# Shaping a minibinder against a TfoX N-terminal domain

The target is a bacterial TfoX N-terminal domain-containing protein, and the binder is a helical miniprotein of 71 residues.

Target sequence: MADFEILFNSITNKLSSENENVEAGKMMSSPGITYKGKVFSFYYNDKMVFRLGREFDIEKTGVSEFELLNPFKNKPPMKDWFVVSGMYQSKWEMLALQALNKMQIKLDASK

Starting binder: QDLNLTPEEEASVDVVESALYKEYGDEDSVSTQAEIFENALPETEPVLKARGVDARALIKRIMEATPFPPQ

This is the structural model for those sequences.
């Protein structure tokens, strides 16, 4: 059985080694991946979470089951953050790259 | 998980979480974790001070302890 946290760490290491300004970091208490200090993905409880933006059509990637991040009980779900279980672990690296690309565009375009 | 909060701190969690929700949930937000902490302070500190709660300490504990579980 695959260890999902090991896979997350492998993705983090690969993205940081292959992309400038990408480093391991934190999303609150969860291990995360940052671009210029800004988190675009993180790991929680056999799931990865991706900042893909509310217009992203995740179903076109082959992920048919997902949730929106909803960490605060009295607040609506966060539309930009997609929670994808380890059931879709084969999709995790691609989704992380998509989230990285969106963060790169956002931060580099707003100079 | 269990943050070992005083009753006043427990009553103040929603105030802190509302401020953090605004920082993490905004599509246009591009803040670092340190910046998010500092941005939450002006919205929470007056209310928490009135309750005898150290806003910096509570925000930091919530940010460090919350694993972002889905609801």

The site combines nonpolar and aromatic target residues (M27, M28, F42, Y44, P71, F72 and M78) with basic ones (K38, R51, R54, K75 and K106). The binder's helix 1 lays E17 and Y21 against target F72, and Y24 against target M27 and M28. The following loop meets target K38, R51, R54 and K106. The end of helix 3 and the tail beyond it hydrogen-bond to target S29 and extend toward target Y44.

All structures and outcomes here are computed predictions, untested by experiment. Each design makes one or more swaps in the parent, the best binder so far.

## Helix 1 and the tail

Design 1 combines E17M, E64K and P67L, and predicted affinity is lower. In the parent, E17 rests on target F72, P67 rests on target Y44, and E64 grazes target S29. The variant cannot be placed reliably, so its contacts cannot tell us which swap is responsible.

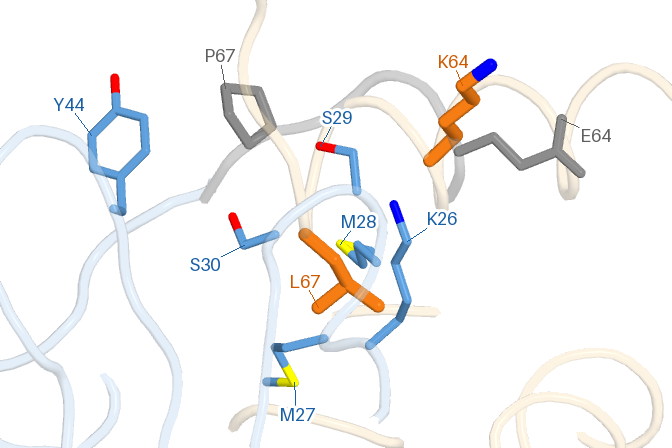
P67L and E64K overlaid on the parent's pose near target S29 and Y44, with old side chains gray, new ones orange and target residues blue. Each close-up shows one of several predicted models, with close polar atoms joined by dashes; the text counts only contacts that most of the models share.

Design 2 makes S18E, G25D and P69F, leaving predicted affinity about the same. A salt bridge from E18 replaces the hydrogen bond to target K75, and D25 meets target M78. The larger F69 reaches beyond target Y44 to K47, V49 and V83. Added contact evidently need not improve a design.

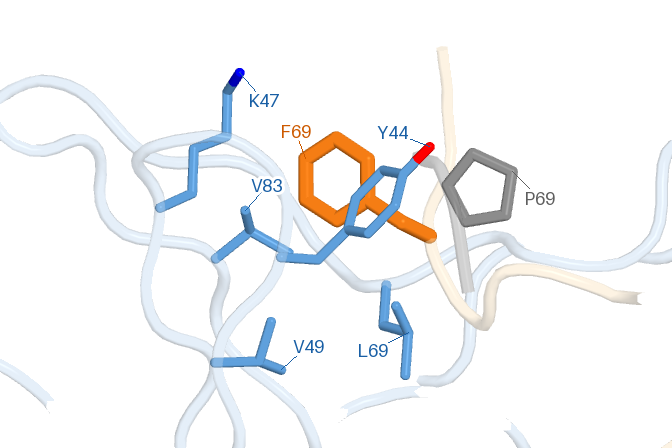
P69F beside target Y44, K47, V49 and V83.

With G25I, F68Y and P69M, design 3 is about as likely to bind as the parent, by the model. F68 lies against target M27, M28, F42, L69 and P71, whereas the more polar Y68 keeps only P71. I25 meets target M78 and M69 adds target K47, so gains may offset losses.

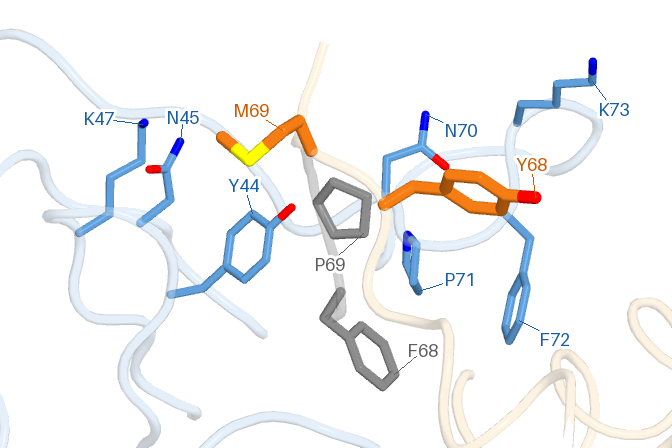
F68Y and P69M near target Y44, K47 and P71.

Design 4 carries E17A, S29E and T32E, and the modelled interface deteriorates. No dependable pose emerges. Alanine has less reach toward target F72 than E17, and the other swaps add charge where the parent brushes target R51 and rests on G37. Designs 1 and 4 both replace E17, which suggests a role for it without isolating one.

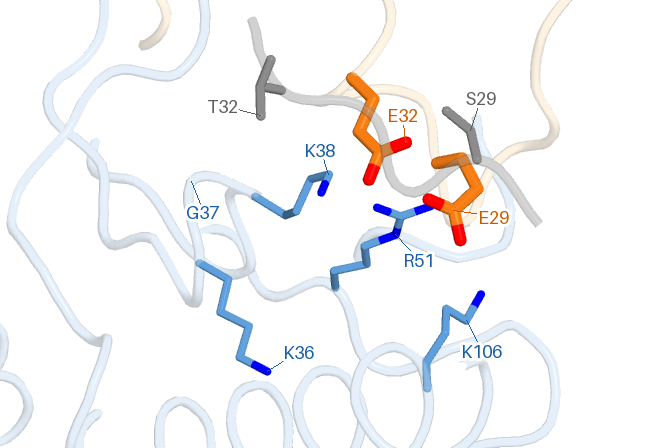
Binder swaps T32E and S29E overlaid on the parent's pose near target G37, K38 and R51.

In design 5, L20Y, S31Q and Q33E produce little change in predicted binding. Y20 reaches target M27 and M28, but Y24 loses M28. The backbone of Q31 bonds to target K38, while S18 loses its bond to target K75. E33 preserves glutamine's hydrogen bond to the target M28 backbone.

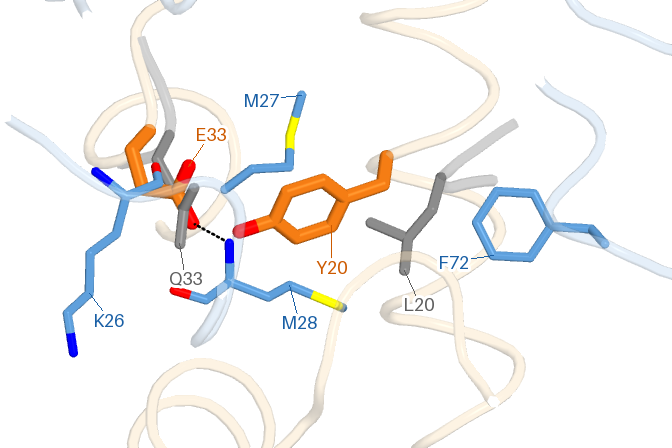
Q33E and L20Y beside target K26, M27, M28 and F72.

Design 6 makes F68L alone, and predicted affinity holds roughly steady. Leucine only skims the target where phenylalanine fits against a broad nonpolar patch. Backbone pairing with target S29 is also lost, while binder D14 gains a salt bridge to target K75. Despite its contacts, the ring at 68 appears dispensable.

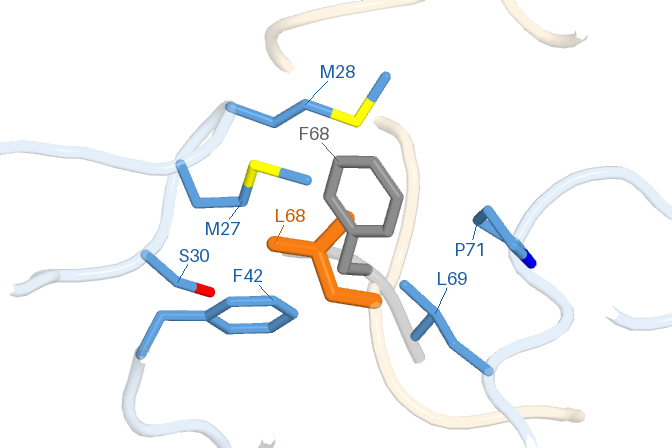
F68L near target M27, M28, F42, L69 and P71.

Design 7 introduces D28T, P67E and P69F, and the modelled interface is about as good as before. Position 28 gives up a marginal contact with target K106, E67 loosens its hold on target Y44, and F69 stays against that ring. The starting binder remains the parent.

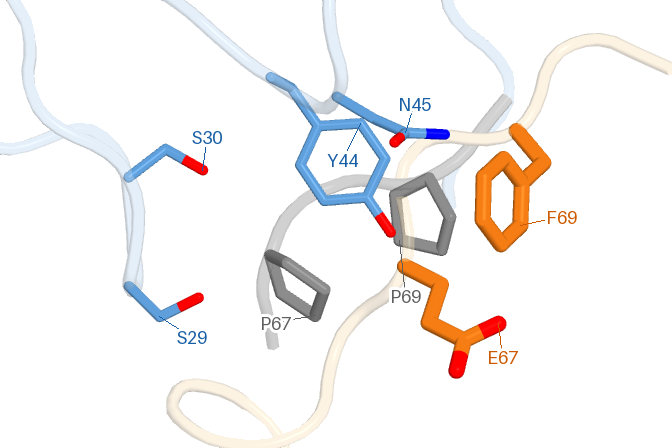
P69F and P67E near target S29, S30, Y44 and N45.

## The central loop and its flanking helices

Design 8, with S29K, Q33E and E43A, is predicted to strengthen binding. E33 keeps the bond to the target M28 backbone and now also lies against K26 and M27. Neither K29 nor A43 touches the target steadily. A glutamate near target K26 is plausibly favorable, but design 5 contains Q33E without a gain, so the credit is uncertain. All three swaps carry forward.

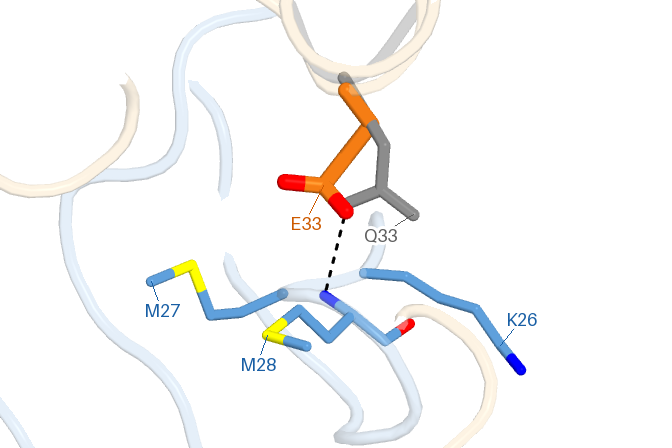
Q33E beside target K26, M27 and M28.

Design 9 adds S18Q, D28W and M63L to this new parent, and predicted affinity is much lower. The swaps alter the serine that bonds to target K75, put a bulky ring in the loop, and change a residue whose backbone pairs with target S29. Without a trustworthy pose, these effects cannot be separated.

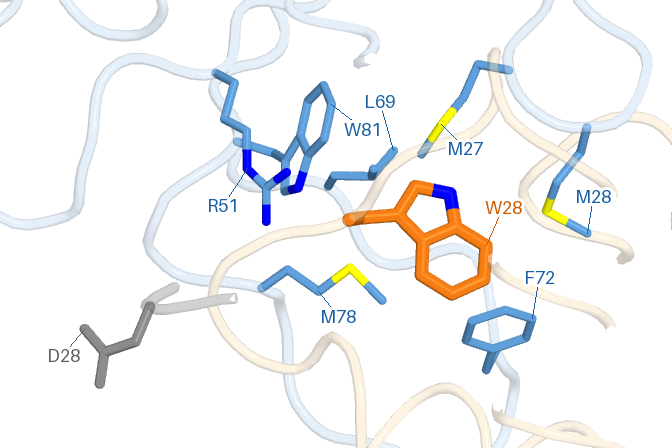
D28W overlaid on the parent's pose, with target R51, M78 and W81 among the residues drawn.

L20Q, Y21H and E35D make design 10 far less likely to bind, by the model, and its placement is uncertain. In the parent, L20 touches target F72, while Y21 nestles among target F72, K75, P76 and M78 and bonds to the P76 backbone. Glutamine and histidine probably cover this surface poorly. The shorter D35 may also strain the salt bridge from E35 to target K38.

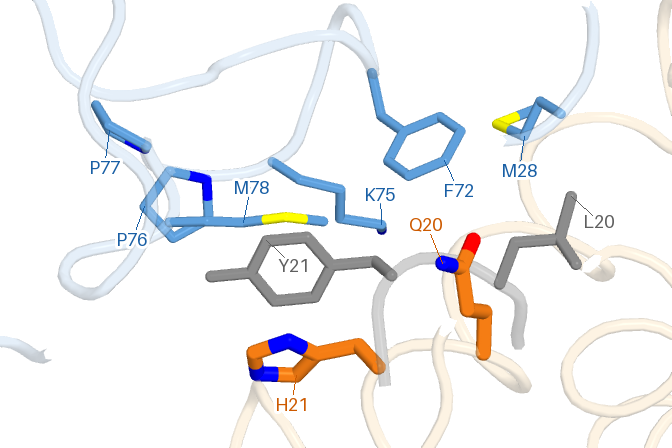
Y21H and L20Q overlaid on the parent's pose near target F72, K75, P76 and M78.

Design 11 brings E17D, Y24R and P69K, which together are predicted to weaken binding. Its new contacts are unresolved. The parent's Y24 covers target M27, M28 and M78, and these methionines should suit an aromatic ring better than a charged arginine. Shortening E17 beside target F72 may contribute too.

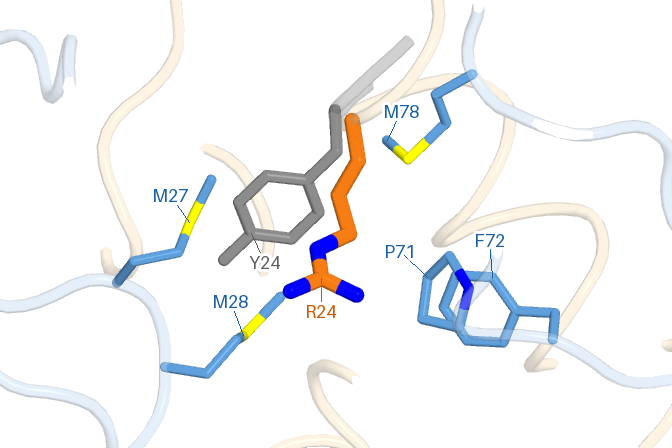
Y24R near target M27, M28 and M78.

In design 12, the swaps are E27P, E64D and F68K, and the modelled interface improves. E27 forms a salt bridge with target R54 but also sits near the like-charged D80. Proline gives up both the attraction and the repulsion, rests against R54 and keeps the backbone bond to target K106. It may also stiffen the loop. D64 remains peripheral, the K68 backbone bonds to target Y44, and T66 regains backbone pairing with target S29. The three swaps enter the parent together, their separate effects unknown.

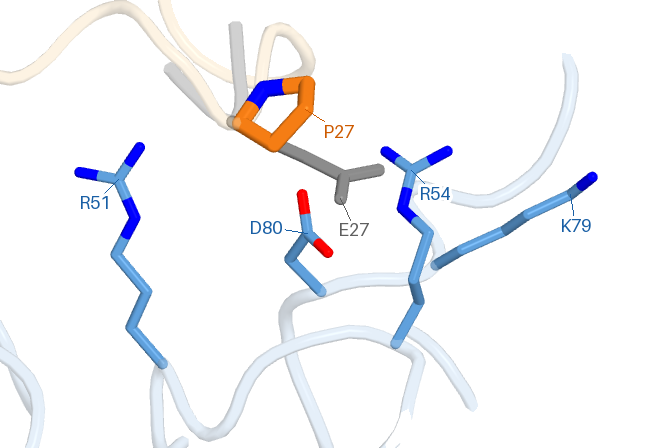
E27P beside target R51, R54, K79 and D80.

Design 13 makes L20S, Y21G and S31I, and predicted affinity falls sharply. The model finds no convincing pose. Glycine removes the whole ring that fits between target F72 and M78, and serine removes the nonpolar bulk next to it. Since S31 only brushes target G37 and K38, the helix 1 swaps are the likelier cause, echoing design 10.

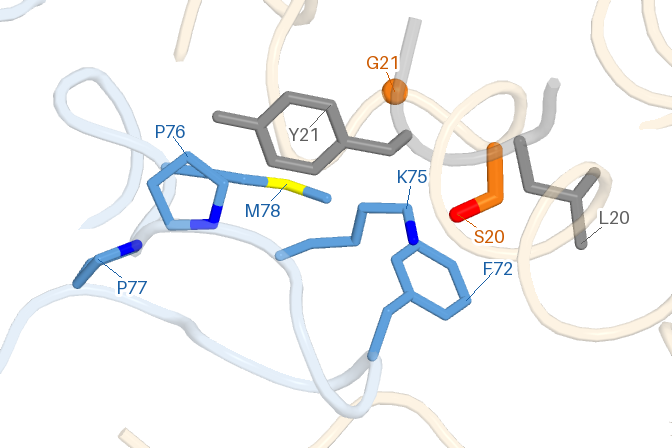
Y21G and L20S overlaid on the parent's pose near target F72, P76 and M78.

With E17W, T32Q and P67W, design 14 is much less likely to bind, by the model. Each swap enlarges a residue already touching the target: E17 at F72, T32 at G37 and K38, and P67 at Y44. Crowding is a reasonable guess, though there is no reliable structure to confirm it.

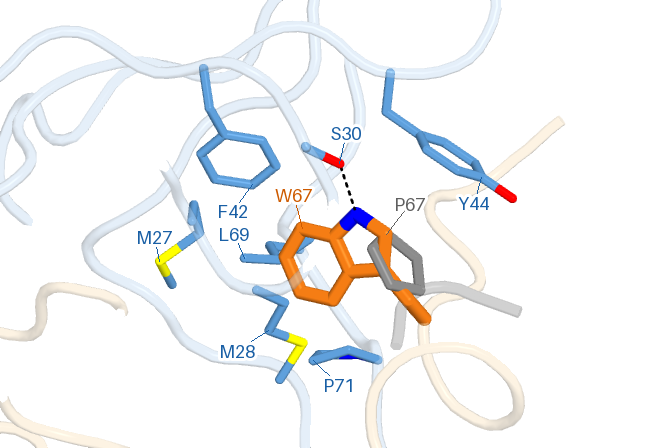
P67W near target F42, Y44, L69 and P71.

## Helix 2, helix 3 and the adjoining contacts

Design 15 makes the single swap I36V, and predicted affinity is higher. Neither side chain at this helix 2 position contacts the target steadily, so the interface does not explain the gain. Trimming one carbon may ease the binder's own packing. V36 is kept.

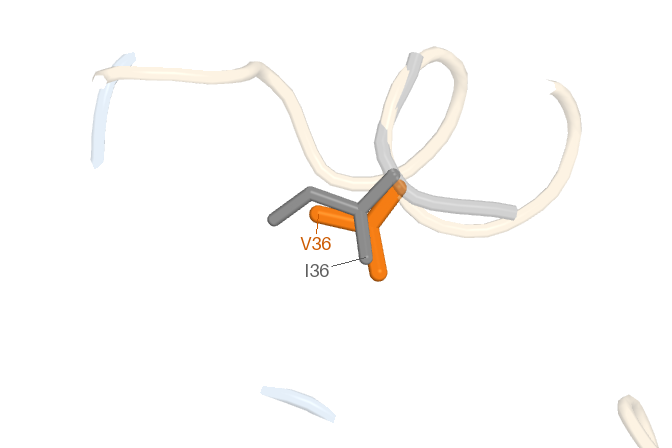
I36V, with no target residue close enough to be drawn.

Design 16 combines K29S, M63F and P67G, and the modelled interface deteriorates badly. F63 still touches target M28 but loses backbone pairing with target S29. G67 bonds to target S30 but gives up Y44 and may make the tail floppier. Binder S29 bonds to target K38 in place of R51, while V30 loses K38 and P27 loses target R54. The new hydrogen bonds apparently do not repay this rearrangement.

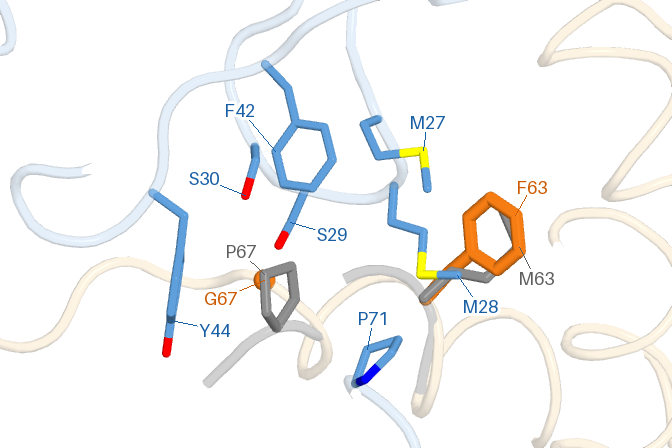
P67G and M63F near target M28, S29, S30 and Y44.

Design 17 carries Q1S, S31N and P42K and is more likely to bind, by the model. Binder positions 1 and 42 have no lasting target contact, and N31 grazes target K38 just as serine does. V30 even loses target L107, so the contacts offer no explanation. This design becomes the parent.

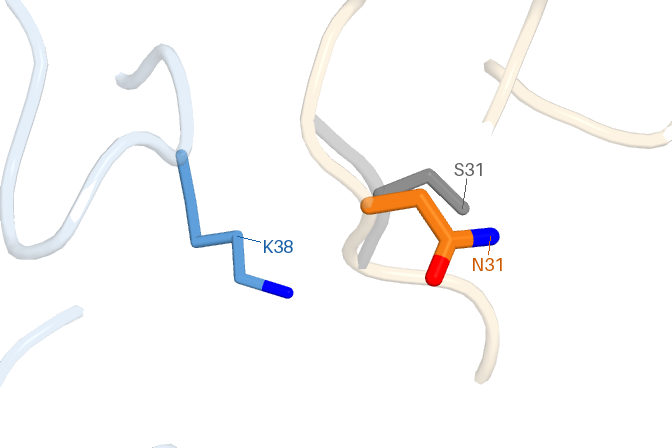
S31N beside target K38.

V47E, R61K and P67L, in design 18, are predicted to strengthen binding. Where proline rests on target Y44, L67 reaches F42, Y44 and P71, and its backbone bonds to target S29 and S30. Backbone bonds from M63 to target S29 and from K68 to target Y44 are lost. Binder E47 and K61 make no steady target contact, so leucine's fit to the nonpolar patch is the most visible explanation. It is not isolated, however, and design 1 fares worse with P67L in different company. All three swaps are retained.

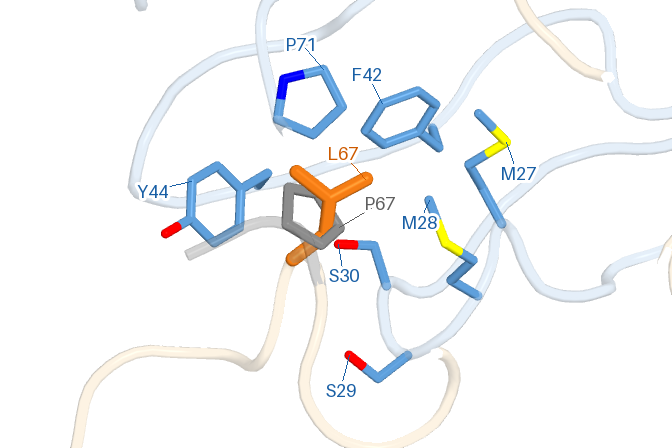
P67L among target S29, S30, F42, Y44 and P71.

Design 19 introduces E23V, G25Y and M63R, and predicted affinity is far lower. Y25 gains target M78, D80 and a bond to the K79 backbone, but glycine's backbone bond to target R54 disappears. Nearby, Y24, P27 and K29 lose contacts with target W81, R54 and R51, respectively. Tyrosine may displace the loop, although designs 2 and 3 tolerate aspartate and isoleucine here in an earlier parent. V23 loses a faint contact with target R51, and R63 puts a charge against target M28, so either may share the blame.

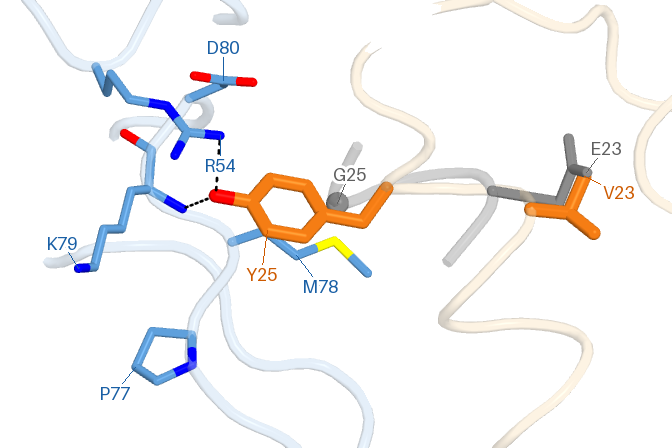
G25Y and E23V near target R54, M78, K79 and D80.

## The whole interface

Design 18 is the best overall, with a confidently modelled interface and much higher predicted affinity than the starting binder. It carries Q1S, E27P, S29K, S31N, Q33E, I36V, P42K, E43A, V47E, R61K, E64D, P67L and F68K.

Final binder: SDLNLTPEEEASVDVVESALYKEYGDPDKVNTEAEVFENALKATEPELKARGVDARALIKKIMDATLKPPQ

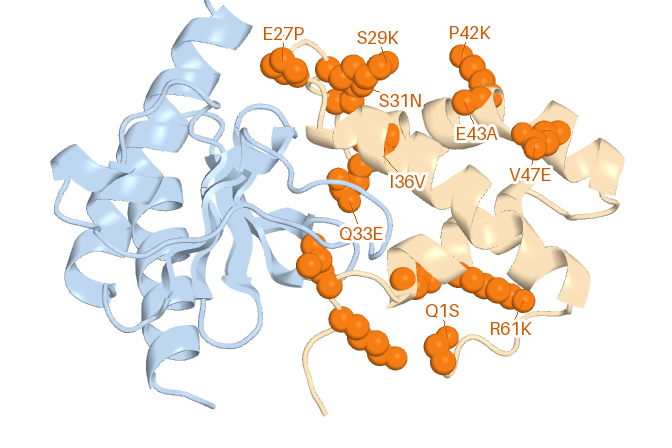
The final complex, with the target pale blue, the binder pale orange and side chains that differ from the start as orange spheres.

Because most swaps come in groups, the preferences at individual positions are inferences. On helix 1, the predictions favor aromatic Y21 and Y24, supported by a large hydrophobic residue at 20, over target F72 and the neighboring methionines. They also favor keeping E17 against target F72, with acidic or hydrogen-bonding side chains at 14 and 18 facing target K75.

Around the central loop, the favored pattern is glycine at 25 and proline at 27 beside target R54, and nonpolar V30 against target K38, M103 and K106. Compact T32 rests on target G37, while glutamates at 33 and 35 lie by target K26 and K38. Toward the tail, the predictions favor methionine at 63 on target M28, backbone bonds from 66 to 68 with target S29, and leucine at 67 against target F42, Y44 and P71. Positions 68 and 69 are permissive, and positions off the interface, such as 36, can still matter.

The predictions disfavor designs that strip the rings from 21 or 24, replace E17 or M63, put bulky aromatics at 25 or 28, or place glycine or tryptophan at 67.